A tryptophan, one residue short of the end of its chain, marked the edge of the site I want to show you. It belonged to our target, a HEPN domain-containing protein from Thermoproteota, and nearby lay a cluster of isoleucines bordered by acidic side chains. The binder was a nanobody, which I number sequentially along its chain.

Here is the target: MEYLKENAEYFEKKAREAFEEGVYNFTLFFAEQALQLYIKYILVKTIGDYPKTHSFSTLFQILAEIIDSAYEFYDKYSELFELLEDAYITVRYFGRKYSKTTAEKILRLIDEFKEVFDKWL

And here is the starting nanobody: EVQLVESGGGLVQPGGSLRLSCAASGGTSGLRVMGWFRQAPGKEREFVAAIVVLARFTAYADSVKGRFTISADNSKNTAYLQMNSLKPEDTAVYYCAKYNEYEWSDWGQGTLVTVSS

Computed backbone of the complex, before any changes:
Amino acid sequence: MEYLKENAEYFEKKAREAFEEGVYNFTLFFAEQALQLYIKYILVKTIGDYPKTHSFSTLFQILAEIIDSAYEFYDKYSELFELLEDAYITVRYFGRKYSKTTAEKILRLIDEFKEVFDKWL
Amino acid sequence: EVQLVESGGGLVQPGGSLRLSCAASGGTSGLRVMGWFRQAPGKEREFVAAIVVLARFTAYADSVKGRFTISADNSKNTAYLQMNSLKPEDTAVYYCAKYNEYEWSDWGQGTLVTVSS
């Protein structure tokens, strides 16, 4: 269980390092991994398991039944979560590049996520 | 305030089956996140299974995977634990609870399951 949180923190650190190096495609790639693992950590901590998926919509569908604020959080940031899902594929297989502005929004998404879900992390 | 009442416990032989029920009353909404826990004599209460009803997601302790099935019926405001292939180490008082965002709460009084040859 704690390895999920430790790995999420490692990927977040890597996302921020990639941002400082100007490698924004990897900022998104590492941020996707961090948020996936943070959510899965919360699910294990609360209900003992998580689904084997990379779909943020699926993860938040479950999380929203456990934590009321999760629905509004996903709804507010759904376009960014969709972008992260795309980046998981496009960075790995197609070398897609993303803007600095997009990467900044993604790093703020991590900050907002950790603030809203602080009680479960 | 939700009140939970467990039933269906009893004495069963190893390899047998039991179905536990957790009837909920006093709430204003249907079942959302329900769990089953158990406590053997001299041990801490341990997680057995959980269900996130609307998302249809179920989770199980490793020790019961493949043998136990959690389900819920909102028309009856009742959660269930189907226990198959029971073993002596499944002997415990079984409790149901509701998750309230922060913790498992509204614990029932428990139902005793004894698995003995």

Every structure and every effect on binding that I describe came from computation, not experiment.

In the starting model, the binder's CDR2 lay across the target's Ile47, Ile62, Glu65 and Ile66 and reached the loop from Asp49 to Pro51. CDR1 met Glu65, Ile66 and Asp68, while CDR3 stretched from Thr46 to that tryptophan, Trp120. Each mutant was built on the current lead, the best design up to that point, and compared with it.

We began with R32K, whose predicted grip on the target was tighter than before. The binder's Arg32, in CDR1, had formed salt bridges with the target's Glu65 and Asp68 and a hydrogen bond to the Ala64 backbone. Lysine kept the positive charge but only grazed the two acids, so the contacts did not explain the gain. This mutant became the current lead.

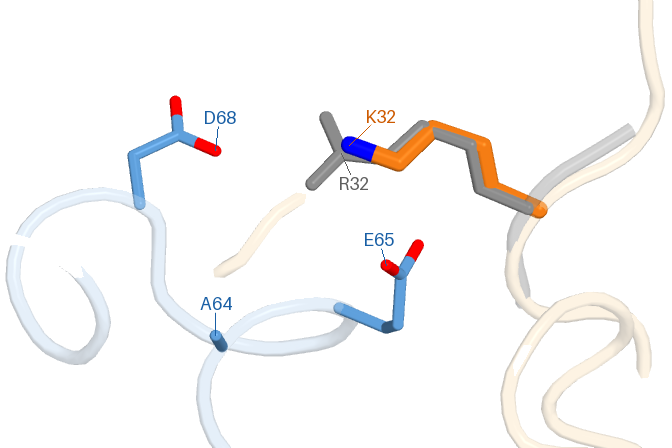
R32K beside the target's Ala64, Glu65 and Asp68, with the old side chain in gray, the new one in orange and target residues in blue. Dashes in these pictures mark polar contacts in a single prediction; the text follows the consensus of the predictions, so the two can differ.

For W104M, predicted binding deteriorated sharply relative to the current lead. The binder's Trp104, in CDR3, had donated a hydrogen bond to the backbone of the target's Thr46. With methionine, the complex could not be modelled reliably. Methionine has neither the ring nor its NH donor, and either loss may have mattered.

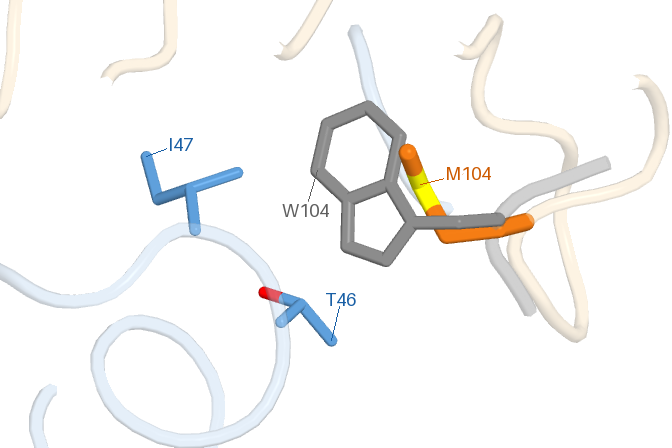
W104M with the target's Thr46 and Ile47.

The predicted consequence of E101Q+Y102N was weakened binding. In CDR3, Glu101 had rested against the target's Ile67, Asp68 and Trp120, close to the like charge of Asp68. Its side chain hydrogen-bonded to the Asp68 backbone, and its own backbone to Trp120. Its neighbour Tyr102 had leaned on the target's Lys119 and Trp120. The mutant's placement was uncertain, and because a charge and a ring vanished together, neither edit could be blamed alone.

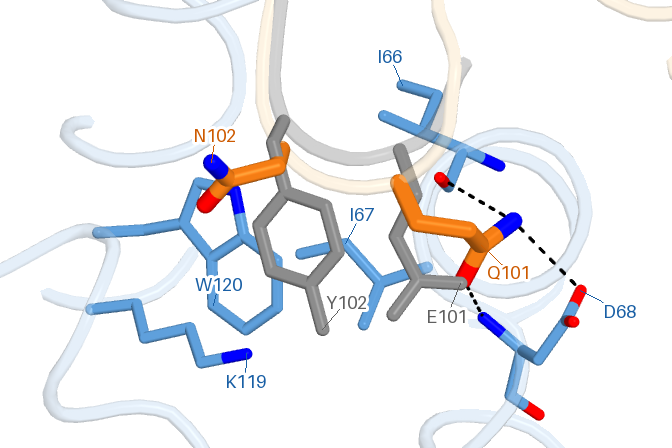
E101Q+Y102N with the target's Ile66, Ile67, Asp68, Lys119 and Trp120.

Then came E101I, and the modelled hold on the target was far looser. No dependable arrangement emerged. Isoleucine removed the charge near the target's Asp68, but it also gave up the side-chain hydrogen bond to that residue's backbone, which suggested that this position needed a polar tip.

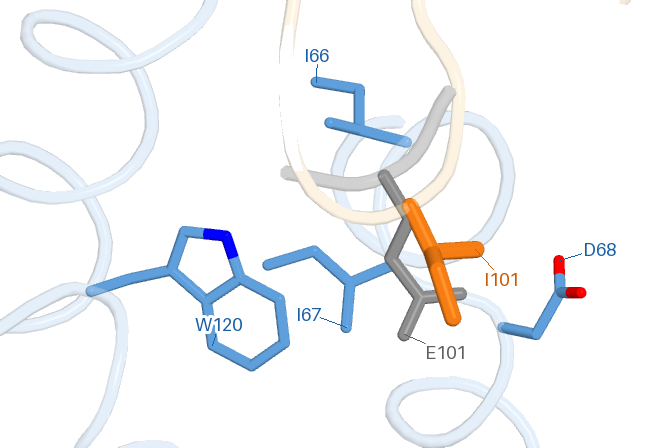
E101I with the target's Ile66, Ile67, Asp68 and Trp120.

Under Y99L, interaction with the target was predicted to be strongly disfavoured. The binder's Tyr99, in CDR3, had lain against the target's Thr46 and Ile66. Leucine left the docking in doubt, perhaps because it was shorter and had no polar group at its end.

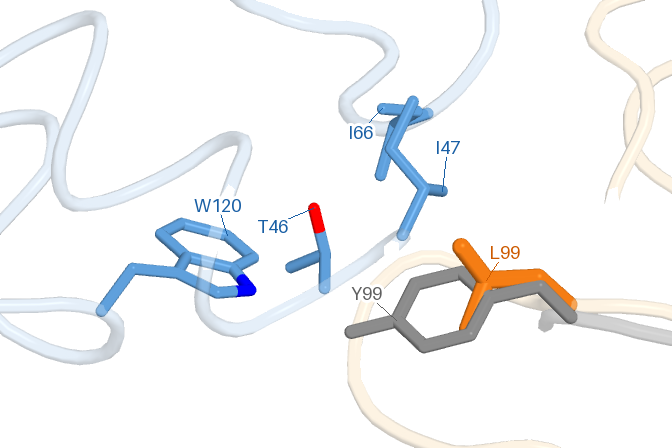
Y99L with the target's Thr46, Ile47, Ile66 and Trp120.

The F57V mutant's computed grip was much looser than before. Phe57, in the binder's CDR2, had nestled among the target's Ile47, Asp49, Tyr50, Pro51 and Ile62. Valine was hydrophobic too, but probably too small to span that surface, and the model found no convincing fit.

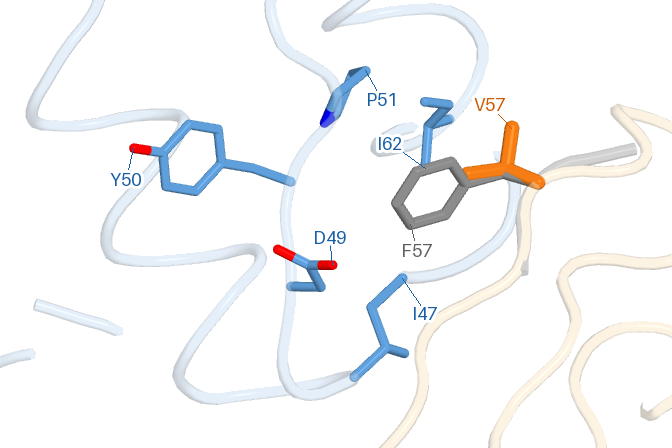
F57V, laid onto the earlier design's pose, with the target's Ile47, Asp49, Tyr50, Pro51 and Ile62.

With E101H+Y102R, predicted binding deteriorated steeply. Histidine replaced the glutamate that bonded to the target's Asp68 backbone, and arginine put a positive charge where tyrosine had met the target's Lys119 and Trp120. Either could have done harm, but without a trustworthy model of the complex their effects could not be separated.

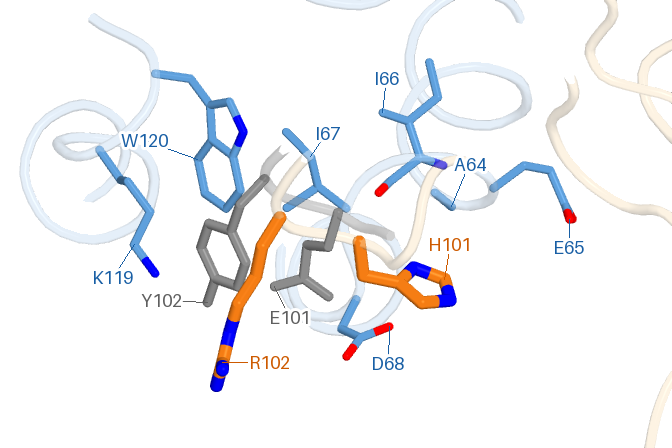
E101H+Y102R with the target's Ala64, Glu65, Ile66, Ile67, Asp68, Lys119 and Trp120.

The expected consequence of F57I was greatly weakened binding. Isoleucine offered a little more bulk than valine, yet the binder again had no reliable position. The patch around the target's Tyr50, Pro51 and Ile62 seemed to suit a broad, flat ring better than a branched aliphatic chain.

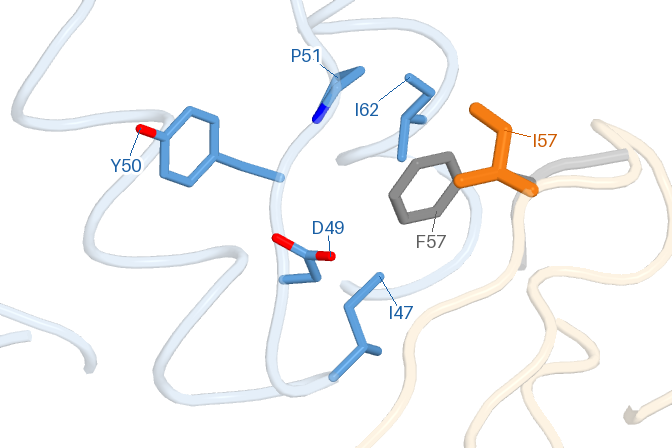
F57I with the target's Ile47, Asp49, Tyr50, Pro51 and Ile62.

Next was Y99R, and the predicted hold was far tighter. Arginine gave up tyrosine's contact with the target's Ile66, but stayed against Thr46 and added a hydrogen bond to its backbone. Elsewhere, the binder's Tyr102 gained a hydrogen bond to Lys119, while its Val33 slipped off Ile66 and its Glu101 no longer rested on Asp68. A long side chain ending in hydrogen-bond donors may have suited this spot, where leucine had not. This mutant became the current lead, carrying R32K+Y99R.

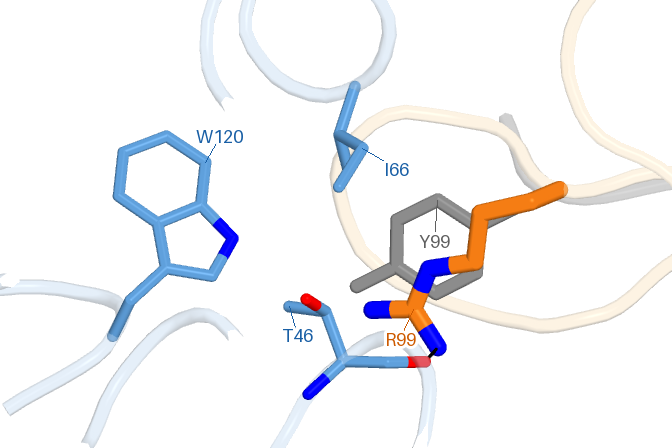
Y99R with the target's Thr46, Ile66 and Trp120.

Under E101V, the computed interaction was heavily disfavoured. Glutamate had still been touching the target's Ile67 and Trp120 and bonding to the Asp68 backbone. Valine, like isoleucine, could not offer that side-chain bond, and it likewise left the complex unresolved.

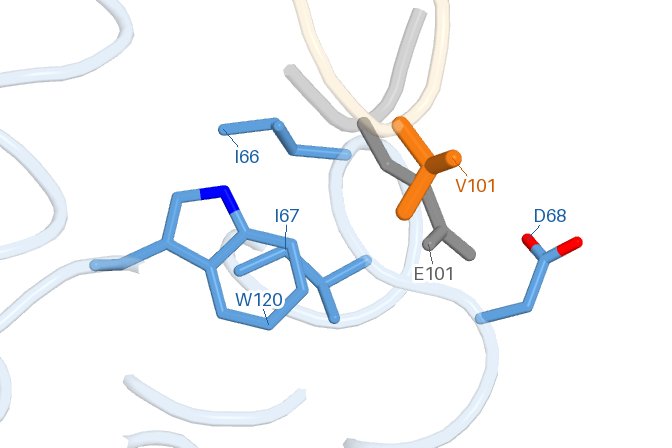
E101V with the target's Ile66, Ile67, Asp68 and Trp120.

The F57Y+R99N mutant's predicted grip was far looser than before. Tyrosine added a hydroxyl to the ring lying by the target's Tyr50 and Pro51, while asparagine drastically shortened the side chain that had reached Thr46. No credible docking resulted, and the pair could not tell us whether the hydroxyl alone would have been tolerated.

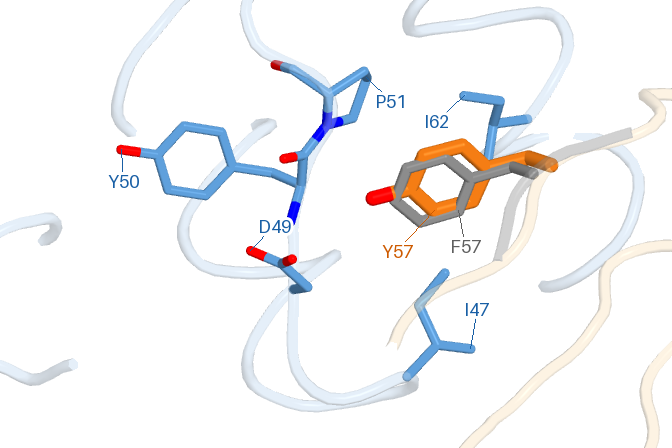
F57Y with the target's Ile47, Asp49, Tyr50, Pro51 and Ile62.

For N100D, predicted binding persisted essentially unchanged. This CDR3 residue only brushed the target's Ile66, whether as an amide or an acid, which may be why its charge mattered little. The hydrogen bond from the binder's Tyr102 to Lys119 disappeared at no evident cost. The current lead stayed as it was.

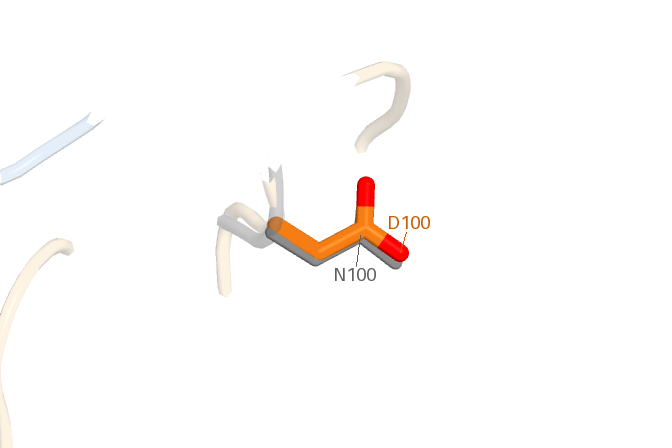
N100D, with no target residue close enough to be drawn.

The predicted consequence of T28S+E101Q was strengthened binding. Position 28, in CDR1, made no lasting contact with the target before or after. Gln101 kept both of glutamate's hydrogen bonds, to the Asp68 backbone and to Trp120, shed the like charge, and settled against Asp68 instead of Ile67. The binder's Val33 moved from the target's Glu65 to Ile66, and its Val52 picked up Ile47 and Ile66, although Arg99 and Tyr102 lost their hydrogen bonds to Thr46 and Lys119.

Relief of charge repulsion was a plausible explanation, but no mutant isolated E101Q. The result also cast suspicion on Y102N in the earlier pairing, though the background had changed since. Both edits joined the current lead.

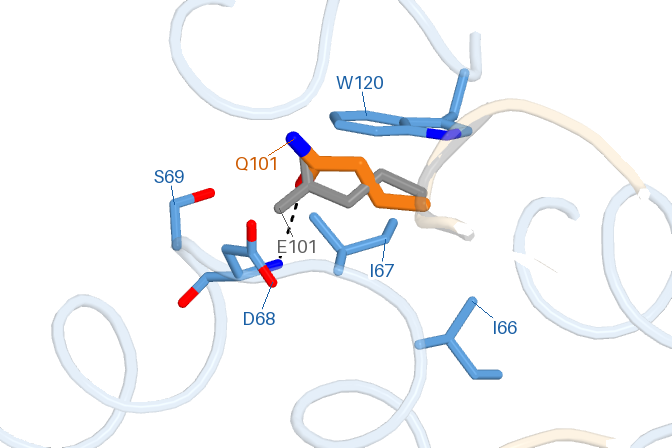
E101Q with the target's Ile66, Ile67, Asp68, Ser69 and Trp120.

We moved to Q101K, and the modelled hold was looser. You might have expected a salt bridge with the target's Asp68, but none appeared. Lysine kept the backbone bond to Trp120 and lay against Ile67 and Trp120, losing the bond to the Asp68 backbone. Glutamate and glutamine can both accept a hydrogen bond and lysine's side chain cannot, which may have been the difference.

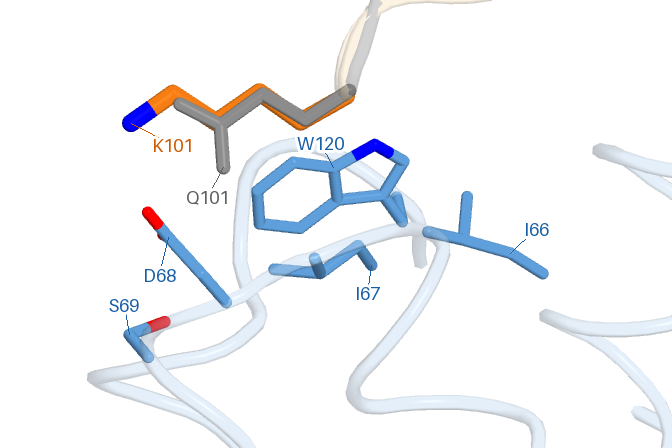
Q101K with the target's Ile66, Ile67, Asp68, Ser69 and Trp120.

Under L54V, the predicted interaction was about the same. Both residues, in CDR2, touched the target's Glu65 and hydrogen-bonded to it through their own backbone. That bond did not need a particular side chain, which probably explained the tolerance. The current lead kept its leucine.

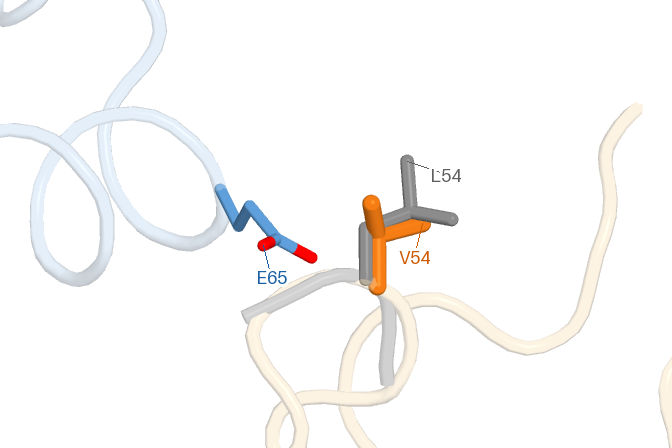
L54V with the target's Glu65.

The R99Y mutant's expected grip was much looser than before. Restoring tyrosine kept the contact with the target's Thr46 and regained Ile66, whereas arginine by now only lay against Thr46. So the preference for arginine held even without its hydrogen bond, and the contacts did not account for it.

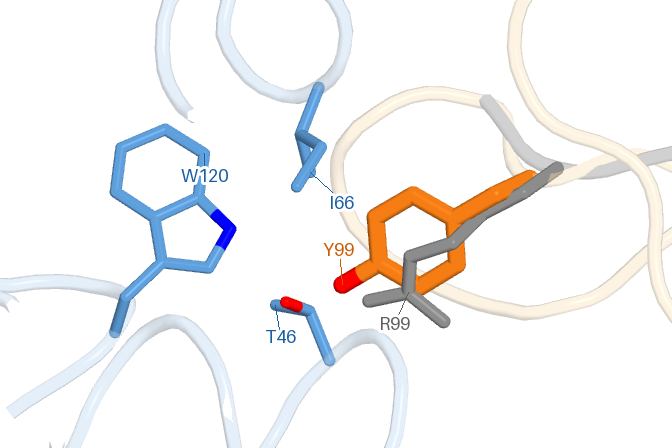
R99Y with the target's Thr46, Ile66 and Trp120.

With Y102R, computed binding deteriorated. Arginine still reached the target's Lys119 and Trp120, and the binder's Gln101 gained a contact with Ile67. But a positive charge now sat beside Lys119, and that repulsion, or the loss of the aromatic ring, probably outweighed the addition.

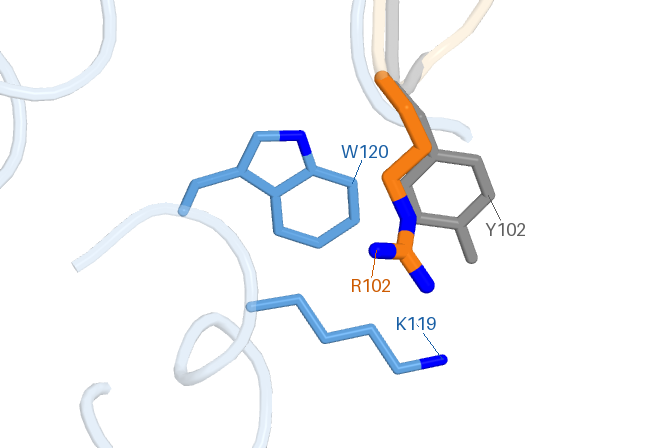
Y102R with the target's Lys119 and Trp120.

The predicted consequence of Y102E was weakened binding. Glutamate formed a salt bridge with the target's Lys119, but lost tyrosine's close packing against Lys119 and Trp120. Since both charges fared worse here, I inferred that the ring's fit mattered more than pairing with the lysine.

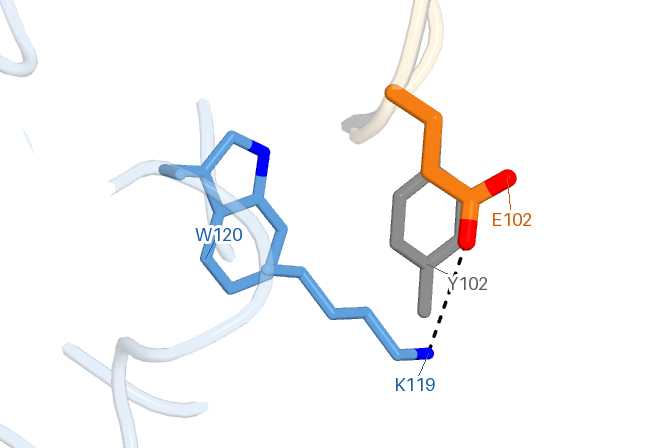
Y102E with the target's Lys119 and Trp120.

That left T28S+R32K+Y99R+E101Q as the best design, with a confidently modelled interface and predicted binding far stronger than at the start.

Here is its sequence: EVQLVESGGGLVQPGGSLRLSCAASGGSSGLKVMGWFRQAPGKEREFVAAIVVLARFTAYADSVKGRFTISADNSKNTAYLQMNSLKPEDTAVYYCAKRNQYEWSDWGQGTLVTVSS

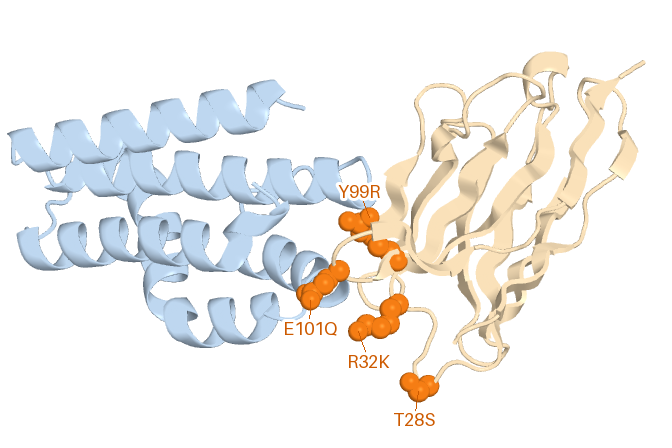
The whole final complex, with the target in pale blue, the binder in pale orange and the side chains that differ from the start as orange spheres.

So what did this target want from a binder? The predictions favoured a hydrophobic centre, with the binder's Val33, Val52 and Ala55 covering the target's isoleucines, and a phenylalanine ring at 57 against Ile47, Ile62 and the Asp49 to Pro51 loop. In CDR3, they favoured arginine at 99 beside Thr46, a polar hydrogen-bond acceptor at 101 for the Asp68 backbone, with neutral glutamine in the best design, and tyrosine at 102 against Lys119 and Trp120. Lysine was preferred to arginine at 32, and tryptophan to methionine at 104, though neither position was among the final model's main contacts. Positions 54 and 100 each tolerated a modest change.

The things to avoid, on these predictions, were branched aliphatic side chains at 57, 99 and 101, a return to tyrosine at 99, lysine at 101, and either charge at 102. Above all, salt bridges were a poor guide: predicted binding rose when they were lost at 32 and fell when one was gained at 102.